The target is a Bet v I/Major latex protein domain-containing protein from Arachis.

Target sequence: MTTSQVQKIETEFPIKADAKEFYDVFCNKTHQVAKAWPDIVKSVVIHEGEWGTERSIISWNYVYDGKACVAKEIIEDIDKEDNKMSFRVLEGDLLNHYKSFKFLLHVVPKKEGGSMVHWTIEYEKINDNTSDPHTLLQLVVDMSKQIEAHLLKK

Starting nanobody, numbered sequentially along the chain: QWQLVESGGGLVQAGGSLRLSCTASGFPFPITIMGWYRQTAGNEREWVAFIFSNGATAYADSVKGRFTISRDNAKNTVYLQMNSLKPEDTAVYYCAALVPDSGRPFRPRKYWGQGTPVTVSS

Predicted starting complex, target first:
């Protein structure tokens, strides 16, 4: 068969939290996601590099549809001025279904306050039986809302 | 028994608008991802839009800026407002529901309506 094609799905949604504060959790303080959403995100562990640095390697232990999952990711495309970053999956349960998988985050301040969060998934299916990852896109939106709630509670 | 029933399809001139509706029964609607696909003869169904349980939306590039998806959880209904219609939007539009399935985290069950035809004439 020919080479697989990279596909993309994306969503955007408003939050009331400050754009840099929200971005800072994902970029510099990623372990705090487990505190904000402990029922689903059990831990985020750094393996190589430092939090908030290009090419650092982290892993997520999370629950997806009632099943324990793991993802090891390399952090790329950090742009702290524009609140951008990506998480490229190196190992874990996602790669049983996808040949490649990457999450891209972009957080934009809104004029009236709060922020617009943009999540993109870029992926290659392992075969034609693999679904487009809309439910994973929903998972990161839900995660984002938990982080928003965590930030606003203080 | 879970059902999805579409309505609102029809014939419209290019540049016009249509509003599709899909009423769901039996689903856990507030937690279900709802959306629309479309299909032309001889082709696979093409994803158009989803609205997530938390209200976030996603659109195919071909419809961004022209189509708007919304949901009314009190009525178990999802809507697709289609503006600035083009002849290329001619298709059978299917309501879809994605329901999480324990034990299959990467293969959610997908449920379909029977479809509502939309024809956009020039």
């Amino acid at each position: 068969m020919t080479t697989s094609q990279v596909q993309k799905i994306e969503t955007e949604f408003p939050i009331k939290a400050d754009a840099k504060e929200f971005y800072d959790v994902f970029c510099n303080k990623t372990h705090q996601v487990a505190k904000a959403w402990p029922d689903i995100v059990k831990s985020v562990v750094i393996h190589e590099g430092e939090w908030g640095t290009e090419r650092s390697i982290i892993s997520w232990n999370y629950v997806y549809d009632g099943k324990a999952c793991v993802a090891k990711e390399i952090i790329e495309d950090i742009d702290k001025e524009d609140n951008k970053m990506s998480f490229r999956v190196l190992e874990g349960d996602l790669l049983n279904h996808y040949k490649s998988f990457k999450f891209l985050l972009h957080v934009v301040p809104k004029k009236e306050g709060g922020s617009m969060v943009h999540w993109t998934i870029e992926y290659e299916k392992i075969n034609d039986n693999t679904s487009d990852p809309h439910t994973l896109l929903q998972l990161v939106v839900d995660m984002s809302k938990q982080i928003e709630a965590h930030l606003l509670k203080k | 028994q879970w059902q999805l029933v579409e309505s609102g399809g029809g014939l419209v001139q290019a540049g016009g608008s249509l509003r599709l509706s899909c009423t769901a029964s039996g689903f856990p609607f507030p937690i279900t991802i709802m959306g629309w696909y479309r299909q032309t003869a001889g082709n696979e169904r093409e994803w158009v839009a989803f609205i997530f349980s938390n209200g976030a939306t996603a659109y195919a590039d071909s419809v961004k800026g022209r189509f708007t998806i919304s949901r009314d959880n009190a009525k178990n209904t999802v809507y697709l407002q289609m503006n600035s219609l083009k002849p290329e939007d001619t298709a059978v539009y299917y309501c879809a529901a994605l329901v999480p399935d324990s034990g299959r985290p990467f293969r959610p069950r997908k449920y379909w309506g029977q479809g509502t035809p939309v024809t956009v004439s020039s």

All structures and outcomes here are computed rather than measured, with each effect resting on how a predicted interface scores.

## Mutant 1: I33L

Problem: What happens when I33L swaps isoleucine for its isomer in the binder's CDR1?

Solution: The modelled interface improves. I33 lies against target T135 and Q138, while L33 meets H134 and T135. Elsewhere, binder P100 gains contact with target D65, although binder S53 and N54 lose hydrogen bonds. Leucine branches farther from the backbone, which may fit this target helix better. The mutant becomes the template, the design on which further edits are made.

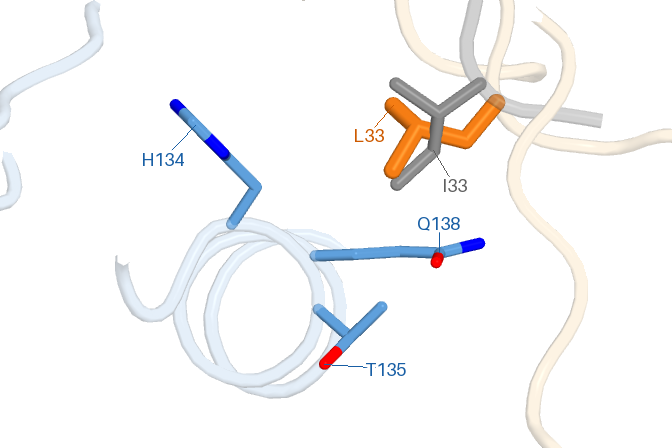
I33L, with the old side chain in gray, the new one in orange and target H134, T135 and Q138 in blue. Throughout, dashed lines are the polar contacts of just the one model drawn; some don't hold up in repeat predictions, and the text doesn't count them.

## Mutant 2: F106L

Problem: How does the template respond to F106L, which trades an aromatic ring in CDR3 for a smaller hydrophobic group?

Solution: The edit is predicted to diminish binding sharply. F106 nestles among target C69, D93, L94, H97 and L136, whereas the leucine mutant cannot be placed reliably on the target. Spanning those residues probably takes a broad, flat ring. F106 stays.

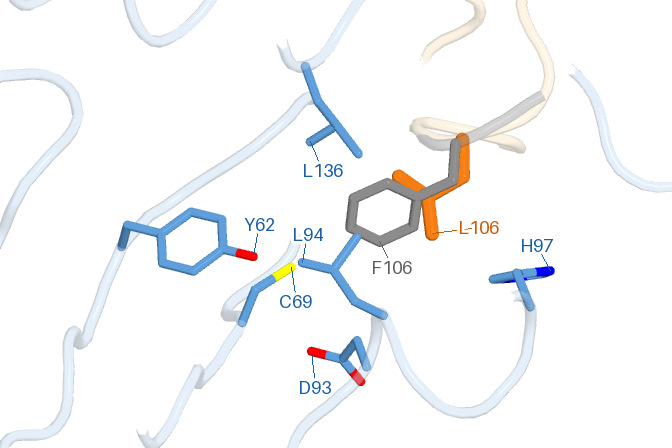
F106L among target Y62, C69, D93, L94, H97 and L136.

## Mutant 3: P108S

Problem: What does P108S do by putting a small polar residue in CDR3?

Solution: The modelled interface deteriorates badly. P108 rests on target T135, and with serine no dependable binding arrangement emerges. Proline restricts its own backbone, so the edit may cost the loop its shape as well as a nonpolar contact.

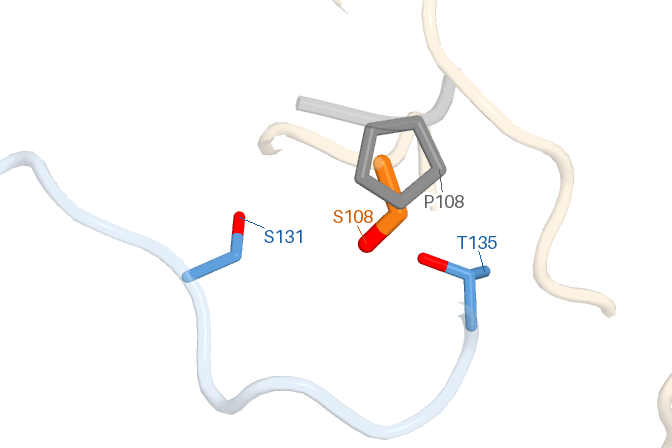
P108S beside target S131 and T135.

## Mutant 4: P108A

Problem: How does a small nonpolar residue fare at the same position, in P108A?

Solution: This mutant is far inferior by the score. In place of proline's contact with target T135, there is again only an uncertain docking. Alanine has no hydroxyl, which suggests that the trouble with both edits is the missing proline ring.

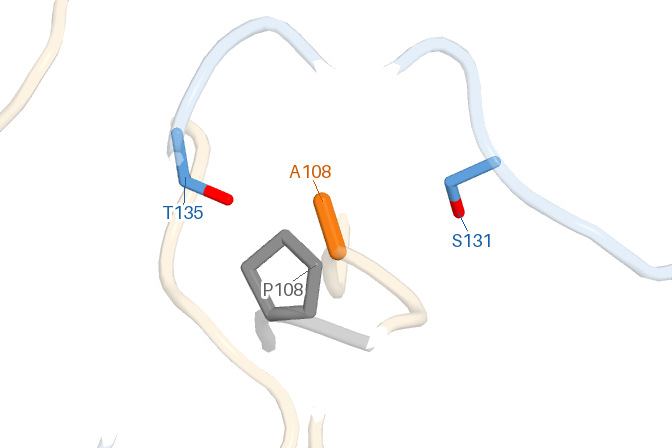
P108A with target S131 and T135.

## Mutant 5: L33F

Problem: What follows when L33F brings an aromatic ring into CDR1?

Solution: The edit is predicted to be very harmful. L33 fits against target H134 and T135, but with phenylalanine the binder finds no convincing position. Both residues are hydrophobic, so the ring's bulk or shape is the likely obstacle. The template keeps L33.

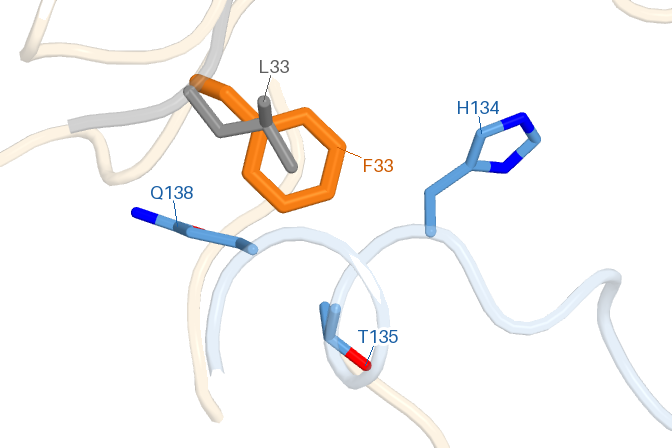
L33F next to target H134, T135 and Q138.

## Mutant 6: F52L

Problem: What is the effect of F52L, which replaces a CDR2 ring with a smaller, branched side chain?

Solution: It is predicted to boost binding greatly. F52 contacts target L137, Q138 and V141. L52 keeps L137 and Q138 and exchanges V141 for T11, on a target strand. Next door, binder S53 gains backbone and side-chain hydrogen bonds to target Q138, and binder N54 picks up V141.

Leucine may let CDR2 settle more closely while still supplying a hydrophobic contact between helix and strand. The template is now I33L+F52L.

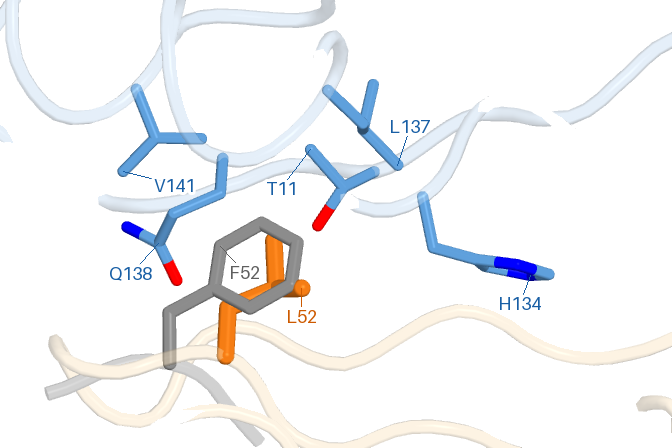
F52L amid target T11, H134, L137, Q138 and V141.

## Mutant 7: P108K

Problem: How does this template take a long, positively charged side chain in CDR3, through P108K?

Solution: The modelled interface deteriorates severely. Proline's contact with target T135 gives way to a backbone hydrogen bond with S131. Binder L33 also loses T135, and framework residue W47 loses target I9 and H134. New contacts at binder N54 and A56 do not compensate. Such scattered changes suggest that P108 helps set how the whole nanobody sits.

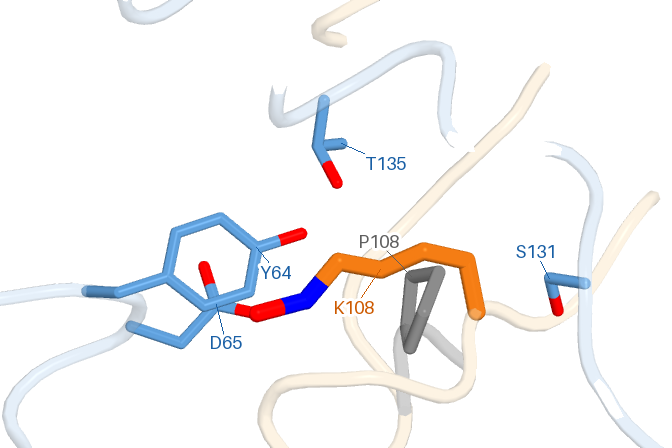
P108K with target Y64, D65, S131 and T135.

## Mutant 8: A56K

Problem: What does lysine do in CDR2, in the edit A56K?

Solution: Predicted binding diminishes steeply. The methyl group of A56 touches target F13, while the lysine mutant has no trustworthy placement. A long, charged side chain is probably hard to accommodate against this hydrophobic patch. A56 is retained.

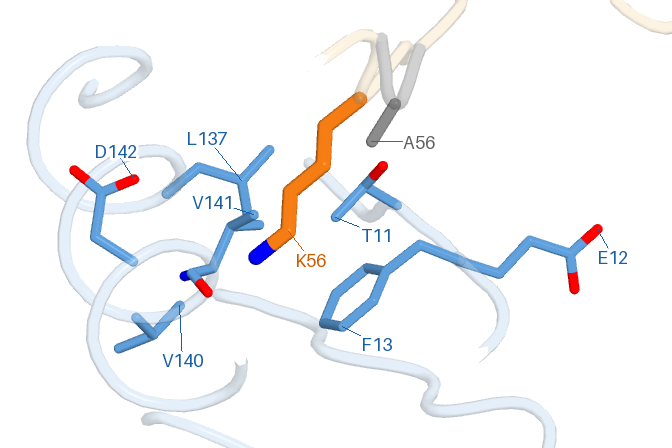
A56K laid onto the template's pose, near target T11, F13, L137 and V141.

## Mutant 9: P105H

Problem: Where does P105H lead, with a polar aromatic ring replacing another CDR3 proline?

Solution: By the score, the mutant is far inferior. P105 leans on target Y64 and K67, and with histidine the prediction settles on no clear complex. Either added bulk or a looser backbone could disturb the neighboring binder residue F106.

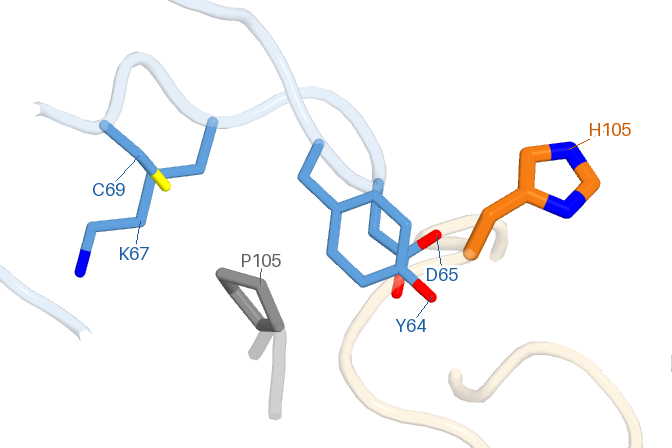
P105H superimposed on the template's pose, with target Y64, D65, K67 and C69.

## Mutant 10: P105Y

Problem: And what of the larger ring that P105Y puts there?

Solution: It too is predicted to be very harmful. Y105 keeps target Y64 and K67 and adds D65 and C69, while binder N54 and A56 gain target K145 and V141, respectively. These contacts do not explain the drop, and they show that touching more of the target need not make a superior design.

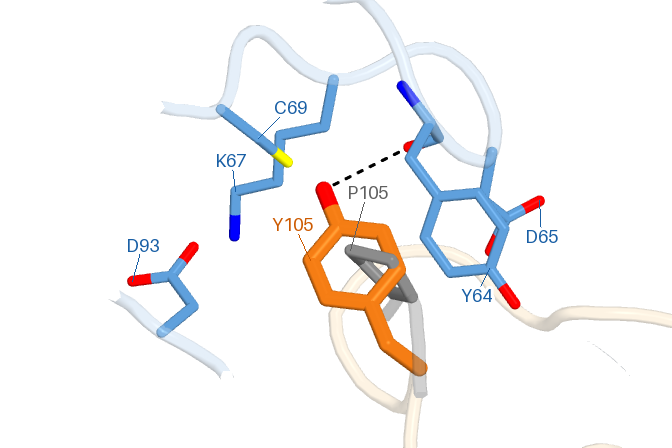
P105Y alongside target Y64, D65, K67, C69 and D93.

## Mutant 11: P105A

Problem: What happens when P105A leaves only a methyl group at this position?

Solution: The modelled interface deteriorates greatly. A105 keeps target Y64, trades K67 for D65 and makes a backbone hydrogen bond to T135. Binder F106 loses target C69 and D93 while gaining a backbone hydrogen bond with S131, and binder L52 loses target T11.

Since small and large replacements all fare poorly, proline's likely contribution is a backbone shape that positions F106. P105 stays.

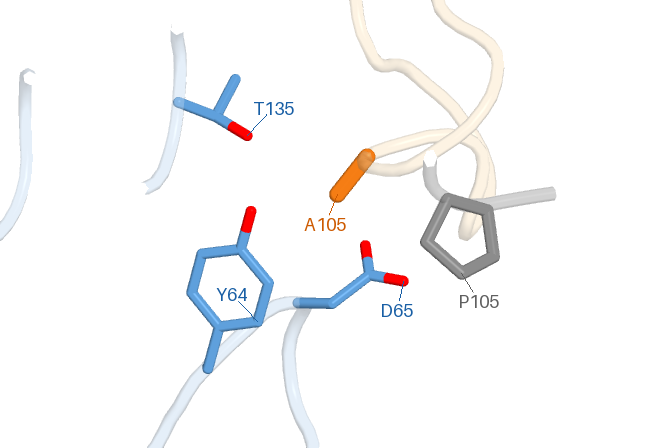
P105A, with the old binder laid onto the new pose beside target Y64, D65 and T135.

## Mutant 12: L33P

Problem: What comes of introducing a proline into CDR1 with L33P?

Solution: The edit is predicted to diminish binding heavily. Leucine covers target H134 and T135, whereas the proline mutant cannot be docked with any certainty. Proline has less reach and no backbone NH, so it may both weaken the packing and distort the local fold.

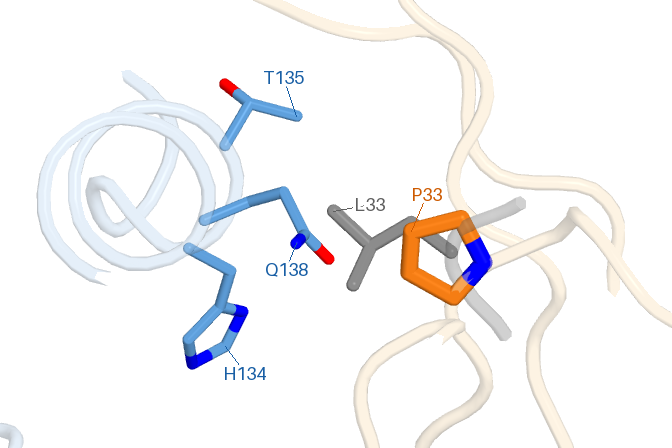
L33P near target H134, T135 and Q138.

## Mutant 13: L52S

Problem: How does the design fare when L52S makes this CDR2 residue smaller still, and polar?

Solution: It is far inferior by the score. L52 bridges target T11, L137 and Q138, but serine leaves the binding mode unresolved. Taken with F52L, this suggests that the site wants a medium hydrophobic group, with phenylalanine too bulky and serine too small or too polar.

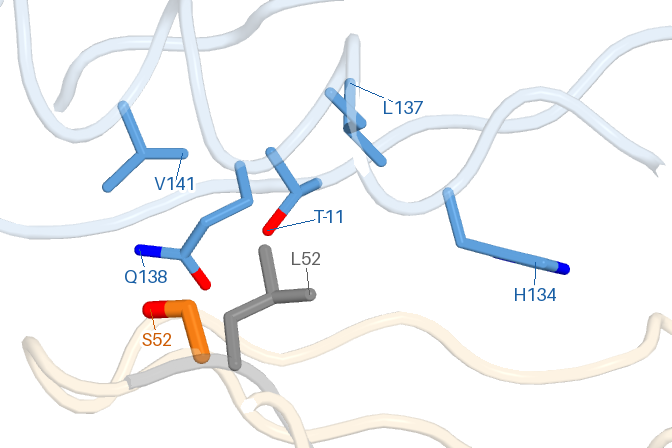
L52S with target T11, H134, L137, Q138 and V141.

## Mutant 14: N54Y

Problem: What does N54Y do by exchanging a small amide in CDR2 for an aromatic ring?

Solution: The edit is predicted to be helpful. N54 touches target V141, whereas Y54 lies against D142 and K145, farther along the helix. Tyrosine plausibly suits this charged surface because it combines a broad packing face with a polar tip. Target Q138 also gains a backbone hydrogen bond from binder T32 and packing from L33 and S53. The template becomes I33L+F52L+N54Y.

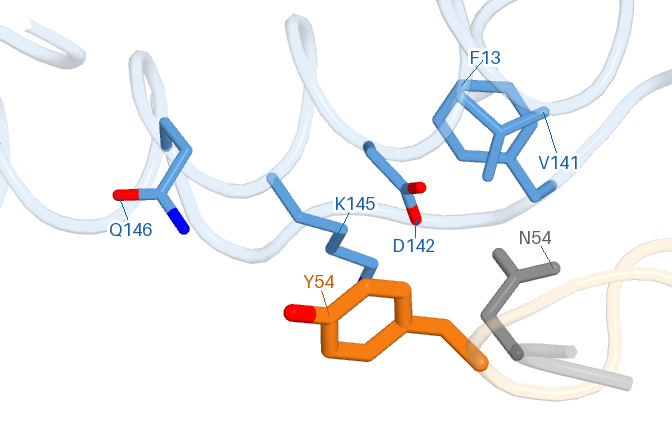
N54Y beside target F13, V141, D142, K145 and Q146.

## Mutant 15: P100H

Problem: How does histidine compare with proline earlier in CDR3, in P100H?

Solution: The modelled interface scores about the same. P100 only grazes target D65, while H100 reaches Y64, D65 and T135. The added contacts bring no clear benefit, though this proline seems more replaceable than P105 or P108. The edit is not carried forward.

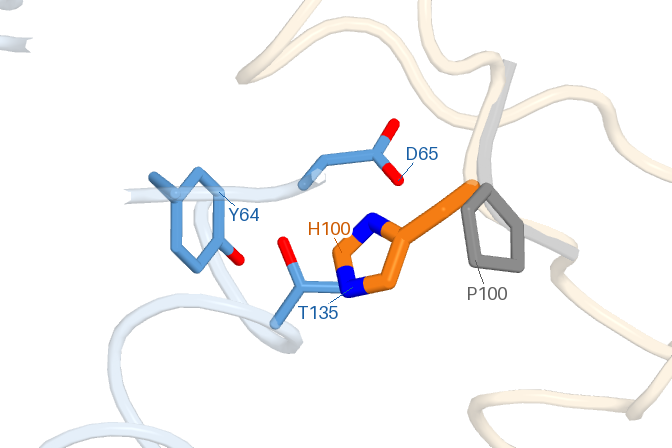
P100H with target Y64, D65 and T135.

## Mutant 16: S53H

Problem: What results when S53H places a larger polar side chain in CDR2?

Solution: The edit is predicted to be harmless, with no clear gain. Like serine, H53 lies against target Q138, bonds to it through the backbone and hydrogen-bonds to D142. It loses the side-chain bond to Q138 but adds packing on D142, and binder W47 gains target D132. These changes may roughly cancel. The template keeps S53.

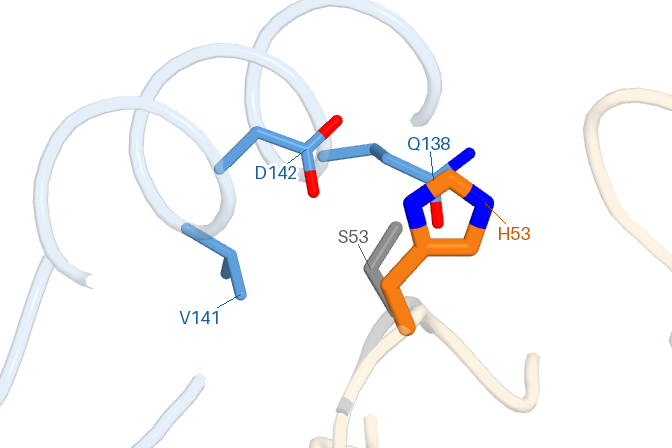
S53H next to target Q138, V141 and D142.

## What this target wants

The best design is I33L+F52L+N54Y. It is far superior to the starting nanobody by the score, and its interface is predicted with confidence.

Final sequence: QWQLVESGGGLVQAGGSLRLSCTASGFPFPITLMGWYRQTAGNEREWVAFILSYGATAYADSVKGRFTISRDNAKNTVYLQMNSLKPEDTAVYYCAALVPDSGRPFRPRKYWGQGTPVTVSS

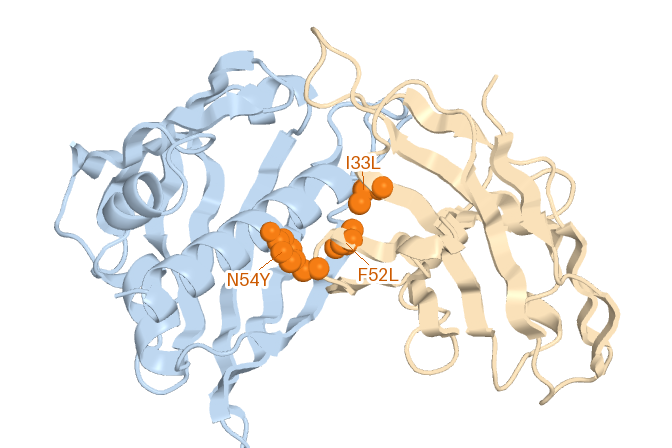
The final complex, with the target in pale blue, the binder in pale orange and the side chains from I33L+F52L+N54Y as orange spheres.

The predictions favor a binder whose CDR1 and CDR2 fit closely along the target helix from H134 to K145. Leucine is the best residue tried at binder positions 33 and 52, where it meets target H134, T135 and Q138, and target T11 and L137, respectively. Tyrosine at 54 extends the contact to target D142 and K145. Position 53 accepts serine or histidine, both hydrogen-bonding to target Q138 and D142, and small, nonpolar A56 suits target F13 and V141.

In CDR3, the predictions favor aromatic F106 among target Y64, C69, D93, L94, H97 and L136, with prolines at 105 and 108 that probably hold it in place. Other contacts are present but untested by edits: binder W47 and F50 rest on target H134, binder T57 makes a backbone hydrogen bond to target T11, and binder K64 forms a salt bridge with target E10.

The models argue against replacing P105 or P108, shrinking F106 to leucine, putting phenylalanine at 33 or 52, or introducing proline at 33, serine at 52 or lysine at 56. Overall, they favor well-matched side-chain size and a preserved CDR3 shape over simply adding contacts.